This site asks a binder to satisfy opposite charges side by side. The target, an archaeal PadR-family transcription regulator, presents an acidic helix near a helix bearing arginine and lysine, with a few nonpolar side chains among them. Charged groups are costly to strip of water, so an antibody Fv that covers them must offer something in return.

Target sequence: MFVAMFVDIEHPHEHYKPYHHHPHHKDVEPPPLPPIRGLLSLAILCLIKQKPTYGSQVYQDLKEKFGLAAPRPLIYTLLRRLEKGGLVTSTWEIPESGPARRVYRITEEGLDILKDAAVKLREIIPLIEKIIKAIEEN

Starting Fv: VH: QVQLVQSGAEVKKPGASVKVSCKASGYTFTYYIIHWVRQAPGQGLEWMGRIFVKNGIVKYAPRLQDRVTMTRDTSTSTVYMELSSLRSEDTAVYYCARQEGQSILYWGQGTTVTVSS VL: DVVMTQSPLSLPVTLGQPASISCKSSQSLLSLNGITLLNWFQQRPGQSPRRLIYEASKRSSGVPDRFSGSGSGTDFTLKISRVEAEDVGVYYCMQSLSSPRTFGQGTRLEIK

Every structure here is predicted, and every change in binding is computed from those structures rather than measured. Binder residues are marked HC (heavy chain) or LC (light chain), and unmarked residues belong to the target. Numbering runs sequentially along each chain. Each mutant is compared with the parent, meaning the best design so far.

## Mutant 1: HC Lys54Leu

In this binder, HC Lys54Leu is predicted to boost binding. The CDR-H2 lysine only grazes Pro35, and the leucine only grazes Met5. As the pose shifts, HC Gln102 and LC Asn33 gain hydrogen bonds to the Gly86 backbone and Thr89 respectively, while HC Asn55 loses its backbone bond to Lys120. The benefit may come from shedding the lysine and resettling, since leucine itself touches so little. This mutant becomes the parent.

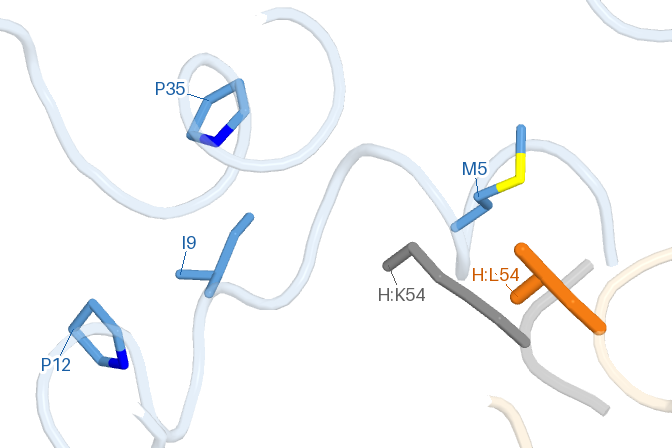
HC Lys54Leu, with the old side chain gray, the new one orange, and target Met5, Ile9, Pro12 and Pro35 blue. In every panel, a dashed line is a polar contact in that particular model; only those that persist from model to model count as bonds in the text.

## Mutant 2: HC Tyr31Asp

What is modeled in this case is HC Tyr31Asp, and it appears to enhance binding. The CDR-H1 tyrosine lies against Arg81 and hydrogen-bonds to it, whereas aspartate forms a salt bridge, plausibly a better match for that positive charge. The pose also shifts, bringing HC Phe52 against Glu109 and Asp112. The substitution is carried forward.

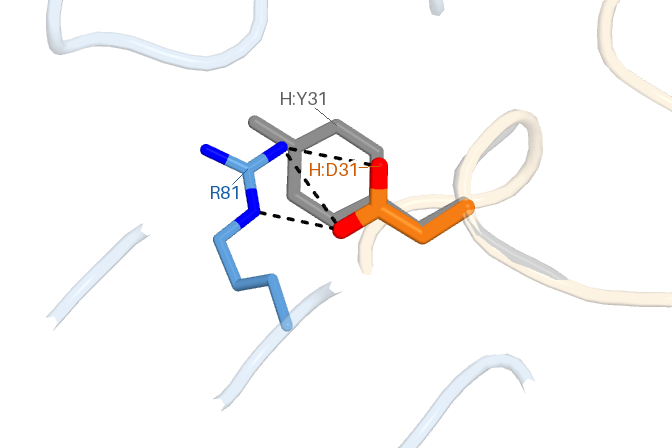
HC Tyr31Asp beside target Arg81, with the old binder laid onto the new pose.

## Mutant 3: HC Gln99Asp

Carrying HC Gln99Asp, the Fv is predicted to be a far weaker binder than the parent. The CDR-H3 glutamine lightly touches Lys84, Gly85, Gly86 and Glu109. The mutant has no reliable pose, so we can only infer that a carboxylate is unwelcome near backbone carbonyls and a glutamate.

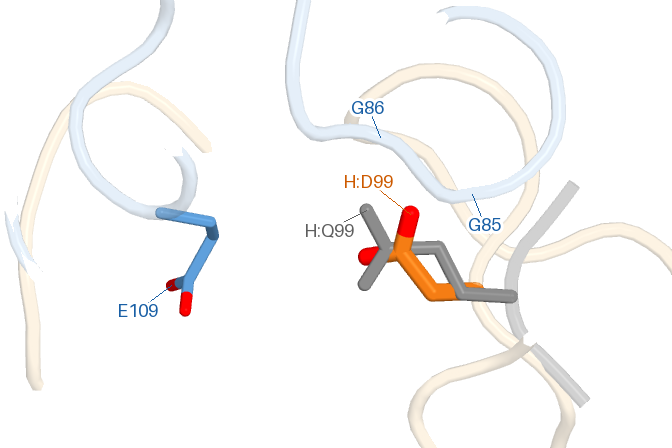
HC Gln99Asp near target Gly85, Gly86 and Glu109.

## Mutant 4: HC Phe29Tyr, Arg50Lys and Phe52Gly

Together, HC Phe29Tyr, HC Arg50Lys and HC Phe52Gly push predicted binding sharply downward. In the parent, HC Phe29 makes no lasting contact, but in CDR-H2, HC Arg50 pairs with Asp112 and HC Phe52 rests on Glu109, Asp112 and Ile113. The mutant cannot be placed with confidence. Removing the ring and altering the salt bridge could both hurt, though this combination cannot apportion the blame.

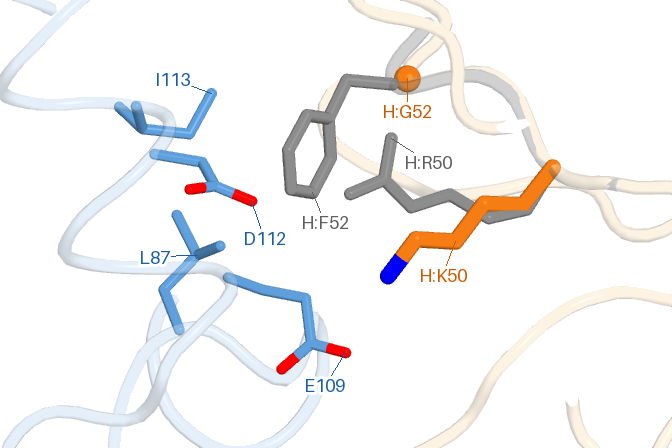
HC Phe52Gly and HC Arg50Lys laid onto the parent's pose, with target Leu87, Glu109, Asp112 and Ile113.

## Mutant 5: HC Val58Thr

HC Val58Thr renders the binder neither appreciably more nor less potent in the model. Threonine resembles valine in shape but adds a hydroxyl. Although the pose shifts, neither side chain at this CDR-H2 position steadily engages the target, and the parent stays.

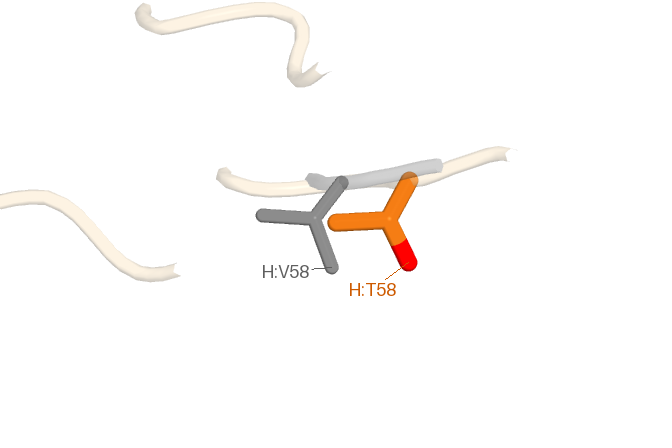
HC Val58Thr, with no target residue close enough to draw.

## Mutant 6: HC Gly101Arg

In this binder, HC Gly101Arg leaves predicted binding about the same. The CDR-H3 glycine makes a main-chain hydrogen bond with the Lys84 backbone. Arginine keeps it, leans on Lys84 and adds a salt bridge to Glu83. Perhaps the cost of desolvating and ordering a long side chain cancels the gain. The parent keeps glycine.

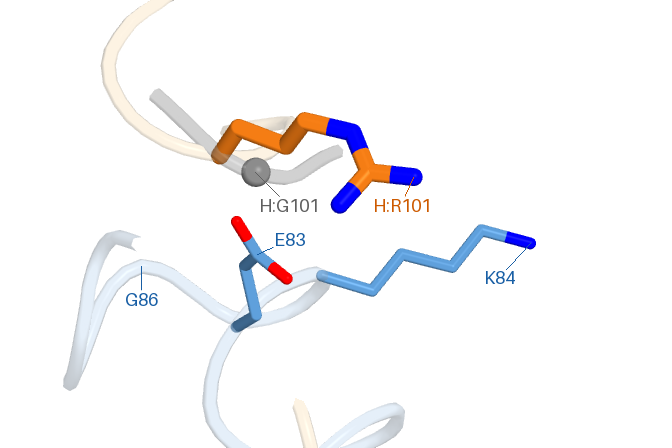
HC Gly101Arg with target Glu83, Lys84 and Gly86.

## Mutant 7: HC Asn55Phe

Here HC Asn55Phe is modeled, and it appears to leave binding essentially unaffected. The CDR-H2 asparagine hydrogen-bonds to Asp116. In a shifted pose, phenylalanine instead lies against Pro34, Gly38 and Leu42, with a backbone hydrogen bond to Lys120. This looks like an even trade of polar for nonpolar contact, and it is not kept.

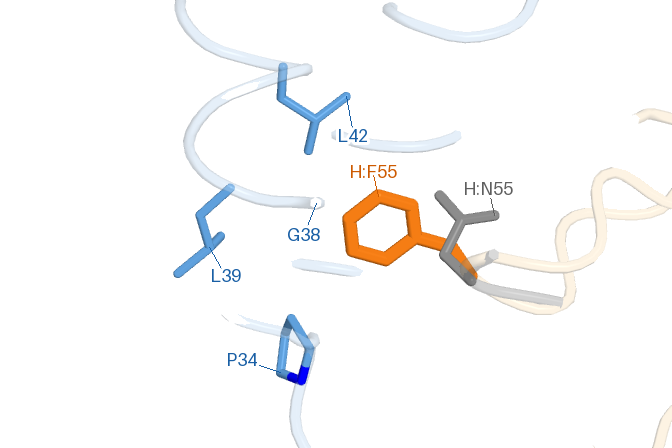
HC Asn55Phe with target Pro34, Gly38, Leu39 and Leu42, the old binder laid onto the new pose.

## Mutant 8: HC Leu54Gln

Carrying HC Leu54Gln, the Fv is expected to bind much as the parent does. Leucine has no steady partner, while glutamine touches Gly38 and hydrogen-bonds to Ser41. Elsewhere, HC Arg50 gains salt bridges as HC Phe52 loses some packing and HC Asn55 loses its bond to Asp116. These changes may offset one another, and leucine stays.

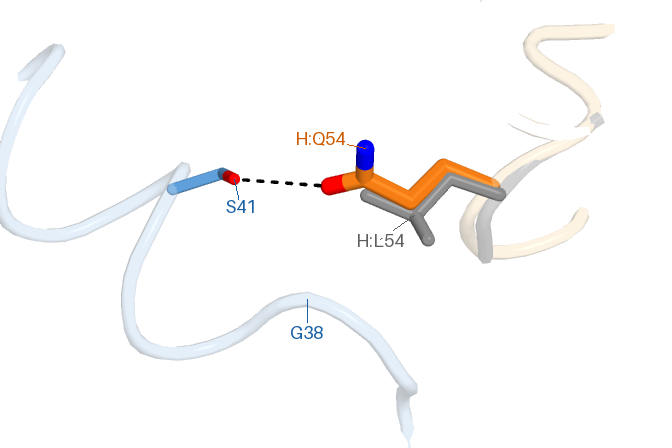
HC Leu54Gln with target Gly38 and Ser41, the old binder laid onto the new pose.

## Mutant 9: HC Thr28Asp

Basically, HC Thr28Asp pushes computed binding downward. The CDR-H1 threonine merely brushes Arg81, whereas aspartate forms a salt bridge with it and hydrogen-bonds to His13. However, the pose shifts, costing HC Gln102 its bond to the Gly86 backbone and HC Phe52 some packing. Neutral mutants lose that same packing, so the contacts explain the decline only partly.

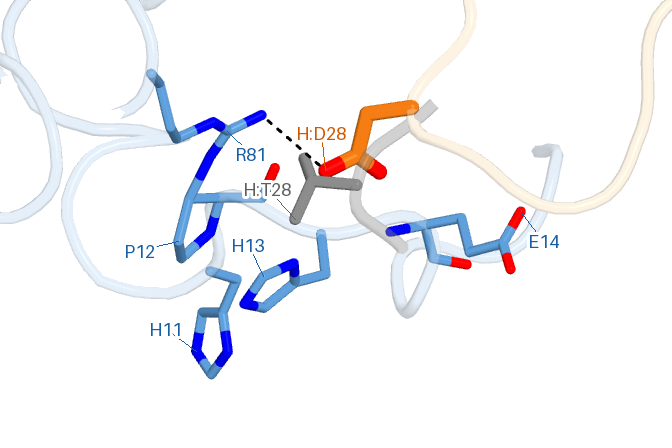
HC Thr28Asp near target His11, Pro12, His13, Glu14 and Arg81.

## Mutant 10: HC Phe29Gly

HC Phe29Gly renders the modeled binder about as potent as the parent. The CDR-H1 ring has no stable target contact, and glycine only skims Arg81 in a shifted pose. The interface apparently does not depend on this ring, though that says little about the antibody's own stability. The parent is unchanged.

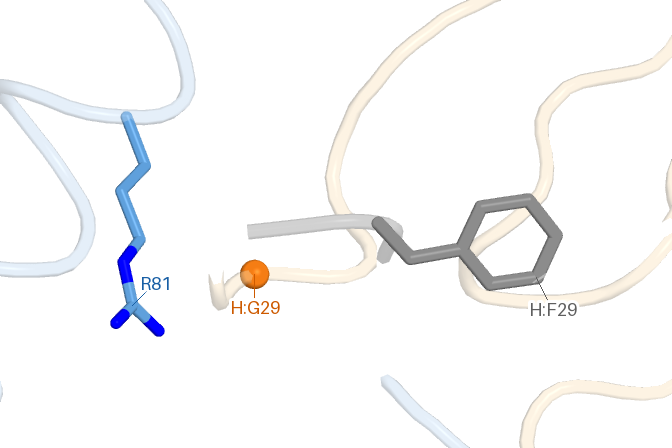
HC Phe29Gly near target Arg81, with the old binder laid onto the new pose.

## Mutant 11: HC Gly101His

In this binder, HC Gly101His does not noticeably alter predicted binding. Histidine settles against Glu83 and Lys84 and hydrogen-bonds to the Glu83 backbone. Glycine, arginine and histidine all make the main-chain bond to Lys84, which may matter more than the side chain does. The substitution is not kept.

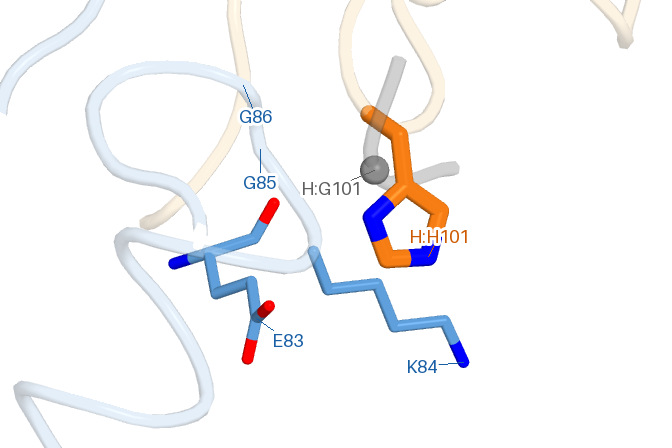
HC Gly101His with target Glu83, Lys84, Gly85 and Gly86.

## Mutant 12: HC Phe52Asn

What is modeled here is HC Phe52Asn, and it appears to impair binding severely. The ring covers Ile113 and parts of Glu109 and Asp112, while the small, polar asparagine scarcely reaches Leu87 and Ile113. This suggests that the phenylalanine is a hydrophobic anchor, whose removal could also account for mutant 4.

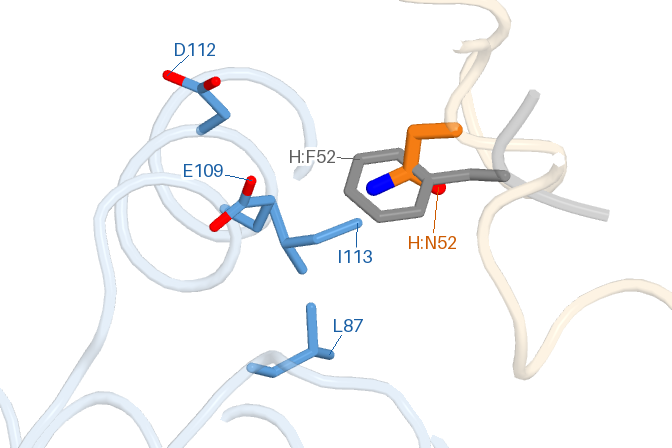
HC Phe52Asn with target Leu87, Glu109, Asp112 and Ile113.

## Mutant 13: HC Leu54Asp

Carrying HC Leu54Asp, the Fv is predicted to bind about as well as the parent. Leucine lacks a steady contact, and aspartate only grazes Ser41 as the pose shifts. With leucine, glutamine and aspartate faring alike, the gain in mutant 1 probably reflects the loss of lysine's positive charge. Leucine is retained.

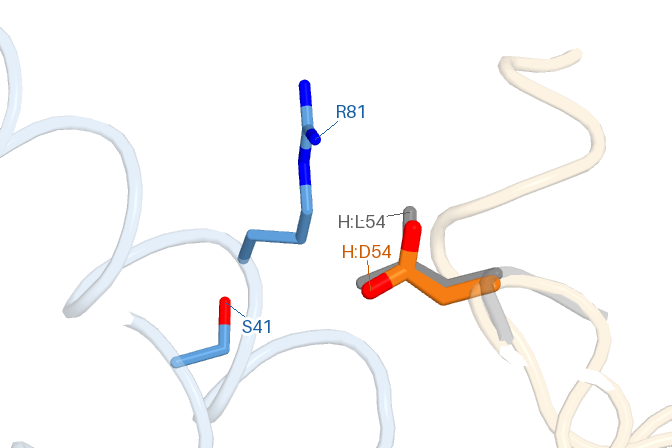
HC Leu54Asp with target Ser41 and Arg81, the old binder laid onto the new pose.

## Mutant 14: HC Thr28Arg

Basically, HC Thr28Arg moves computed binding neither up nor down. Where threonine hardly reaches Arg81, arginine lies against it, and the added packing may balance the repulsion between like charges. Simple charge matching would have preferred aspartate here, yet that substitution fares worse. Threonine stays.

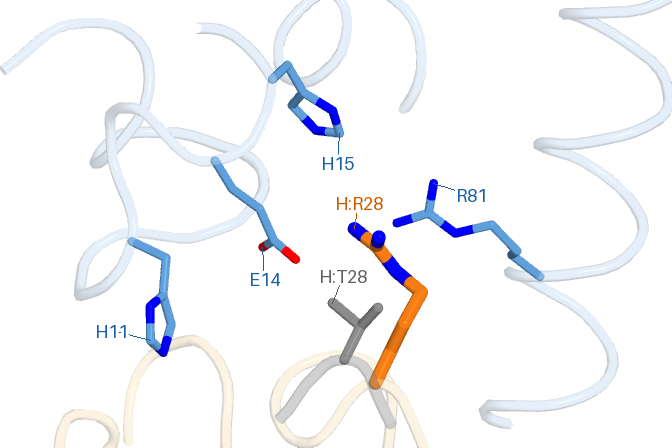
HC Thr28Arg near target His11, Glu14, His15 and Arg81.

## Mutant 15: HC Asn55Leu, HC Gly101Arg and LC Leu32Ile

HC Asn55Leu, HC Gly101Arg and LC Leu32Ile together render the binder more potent in the model. HC Leu55 gives up asparagine's bond to Asp116 for nonpolar contact with Gly38 and Leu42. HC Arg101 again pairs with Glu83 and preserves the backbone bond to Lys84. In CDR-L1, where leucine has no steady contact, LC Ile32 fits against Thr107 and Glu108 and makes a backbone hydrogen bond to the latter.

The shifted pose also lets HC Arg50 reach Glu109 and Asp116. HC Gly101Arg is neutral alone and the other two are never tested singly, so the credit belongs to the combination. All three are kept.

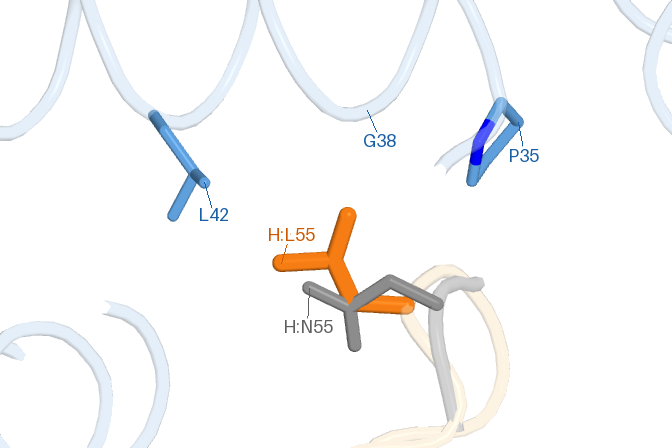
HC Asn55Leu with target Pro35, Gly38 and Leu42, the old binder laid onto the new pose.

## What the target asks of a binder

The best design is mutant 15, which carries HC Tyr31Asp, HC Lys54Leu, HC Asn55Leu, HC Gly101Arg and LC Leu32Ile. Its interface is confidently modeled, and its predicted binding is far better than that of the starting Fv.

Final Fv: VH: QVQLVQSGAEVKKPGASVKVSCKASGYTFTDYIIHWVRQAPGQGLEWMGRIFVLLGIVKYAPRLQDRVTMTRDTSTSTVYMELSSLRSEDTAVYYCARQERQSILYWGQGTTVTVSS VL: DVVMTQSPLSLPVTLGQPASISCKSSQSLLSINGITLLNWFQQRPGQSPRRLIYEASKRSSGVPDRFSGSGSGTDFTLKISRVEAEDVGVYYCMQSLSSPRTFGQGTRLEIK

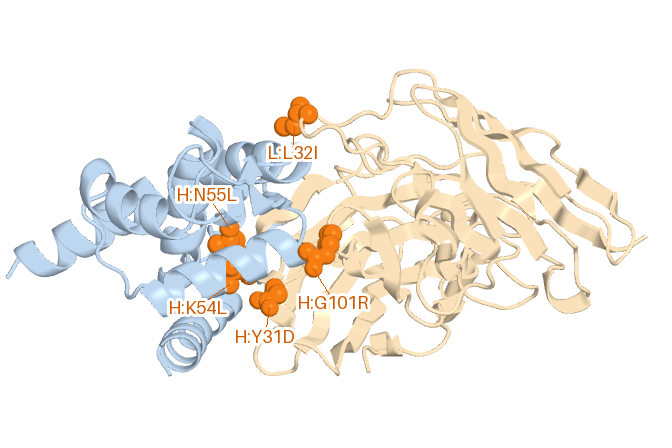
The final complex, with the target pale blue, the binder pale orange and the substituted side chains as orange spheres.

The predictions favor a hydrophobic anchor flanked by matched charges. The aromatic ring of HC Phe52 covers Leu87 and Ile113. Basic HC Arg50, HC Lys59 and LC Arg101 meet the acidic cluster of Glu109, Asp112 and Asp116, although none is tested alone. Acidic HC Asp31 answers Arg81, while neutral HC Gln99 and the main chain of HC Arg101 hydrogen-bond to the backbones of Gly85 and Lys84.

Around this core, the predictions favor aliphatic side chains at HC 55 and LC 32 in combination with arginine at HC 101. They disfavor a small polar replacement for HC Phe52, aspartate at HC 99 or HC 28, and lysine at HC 54. An extra salt bridge is no guarantee of better predicted binding, so judge each one alongside what happens to the rest of the interface.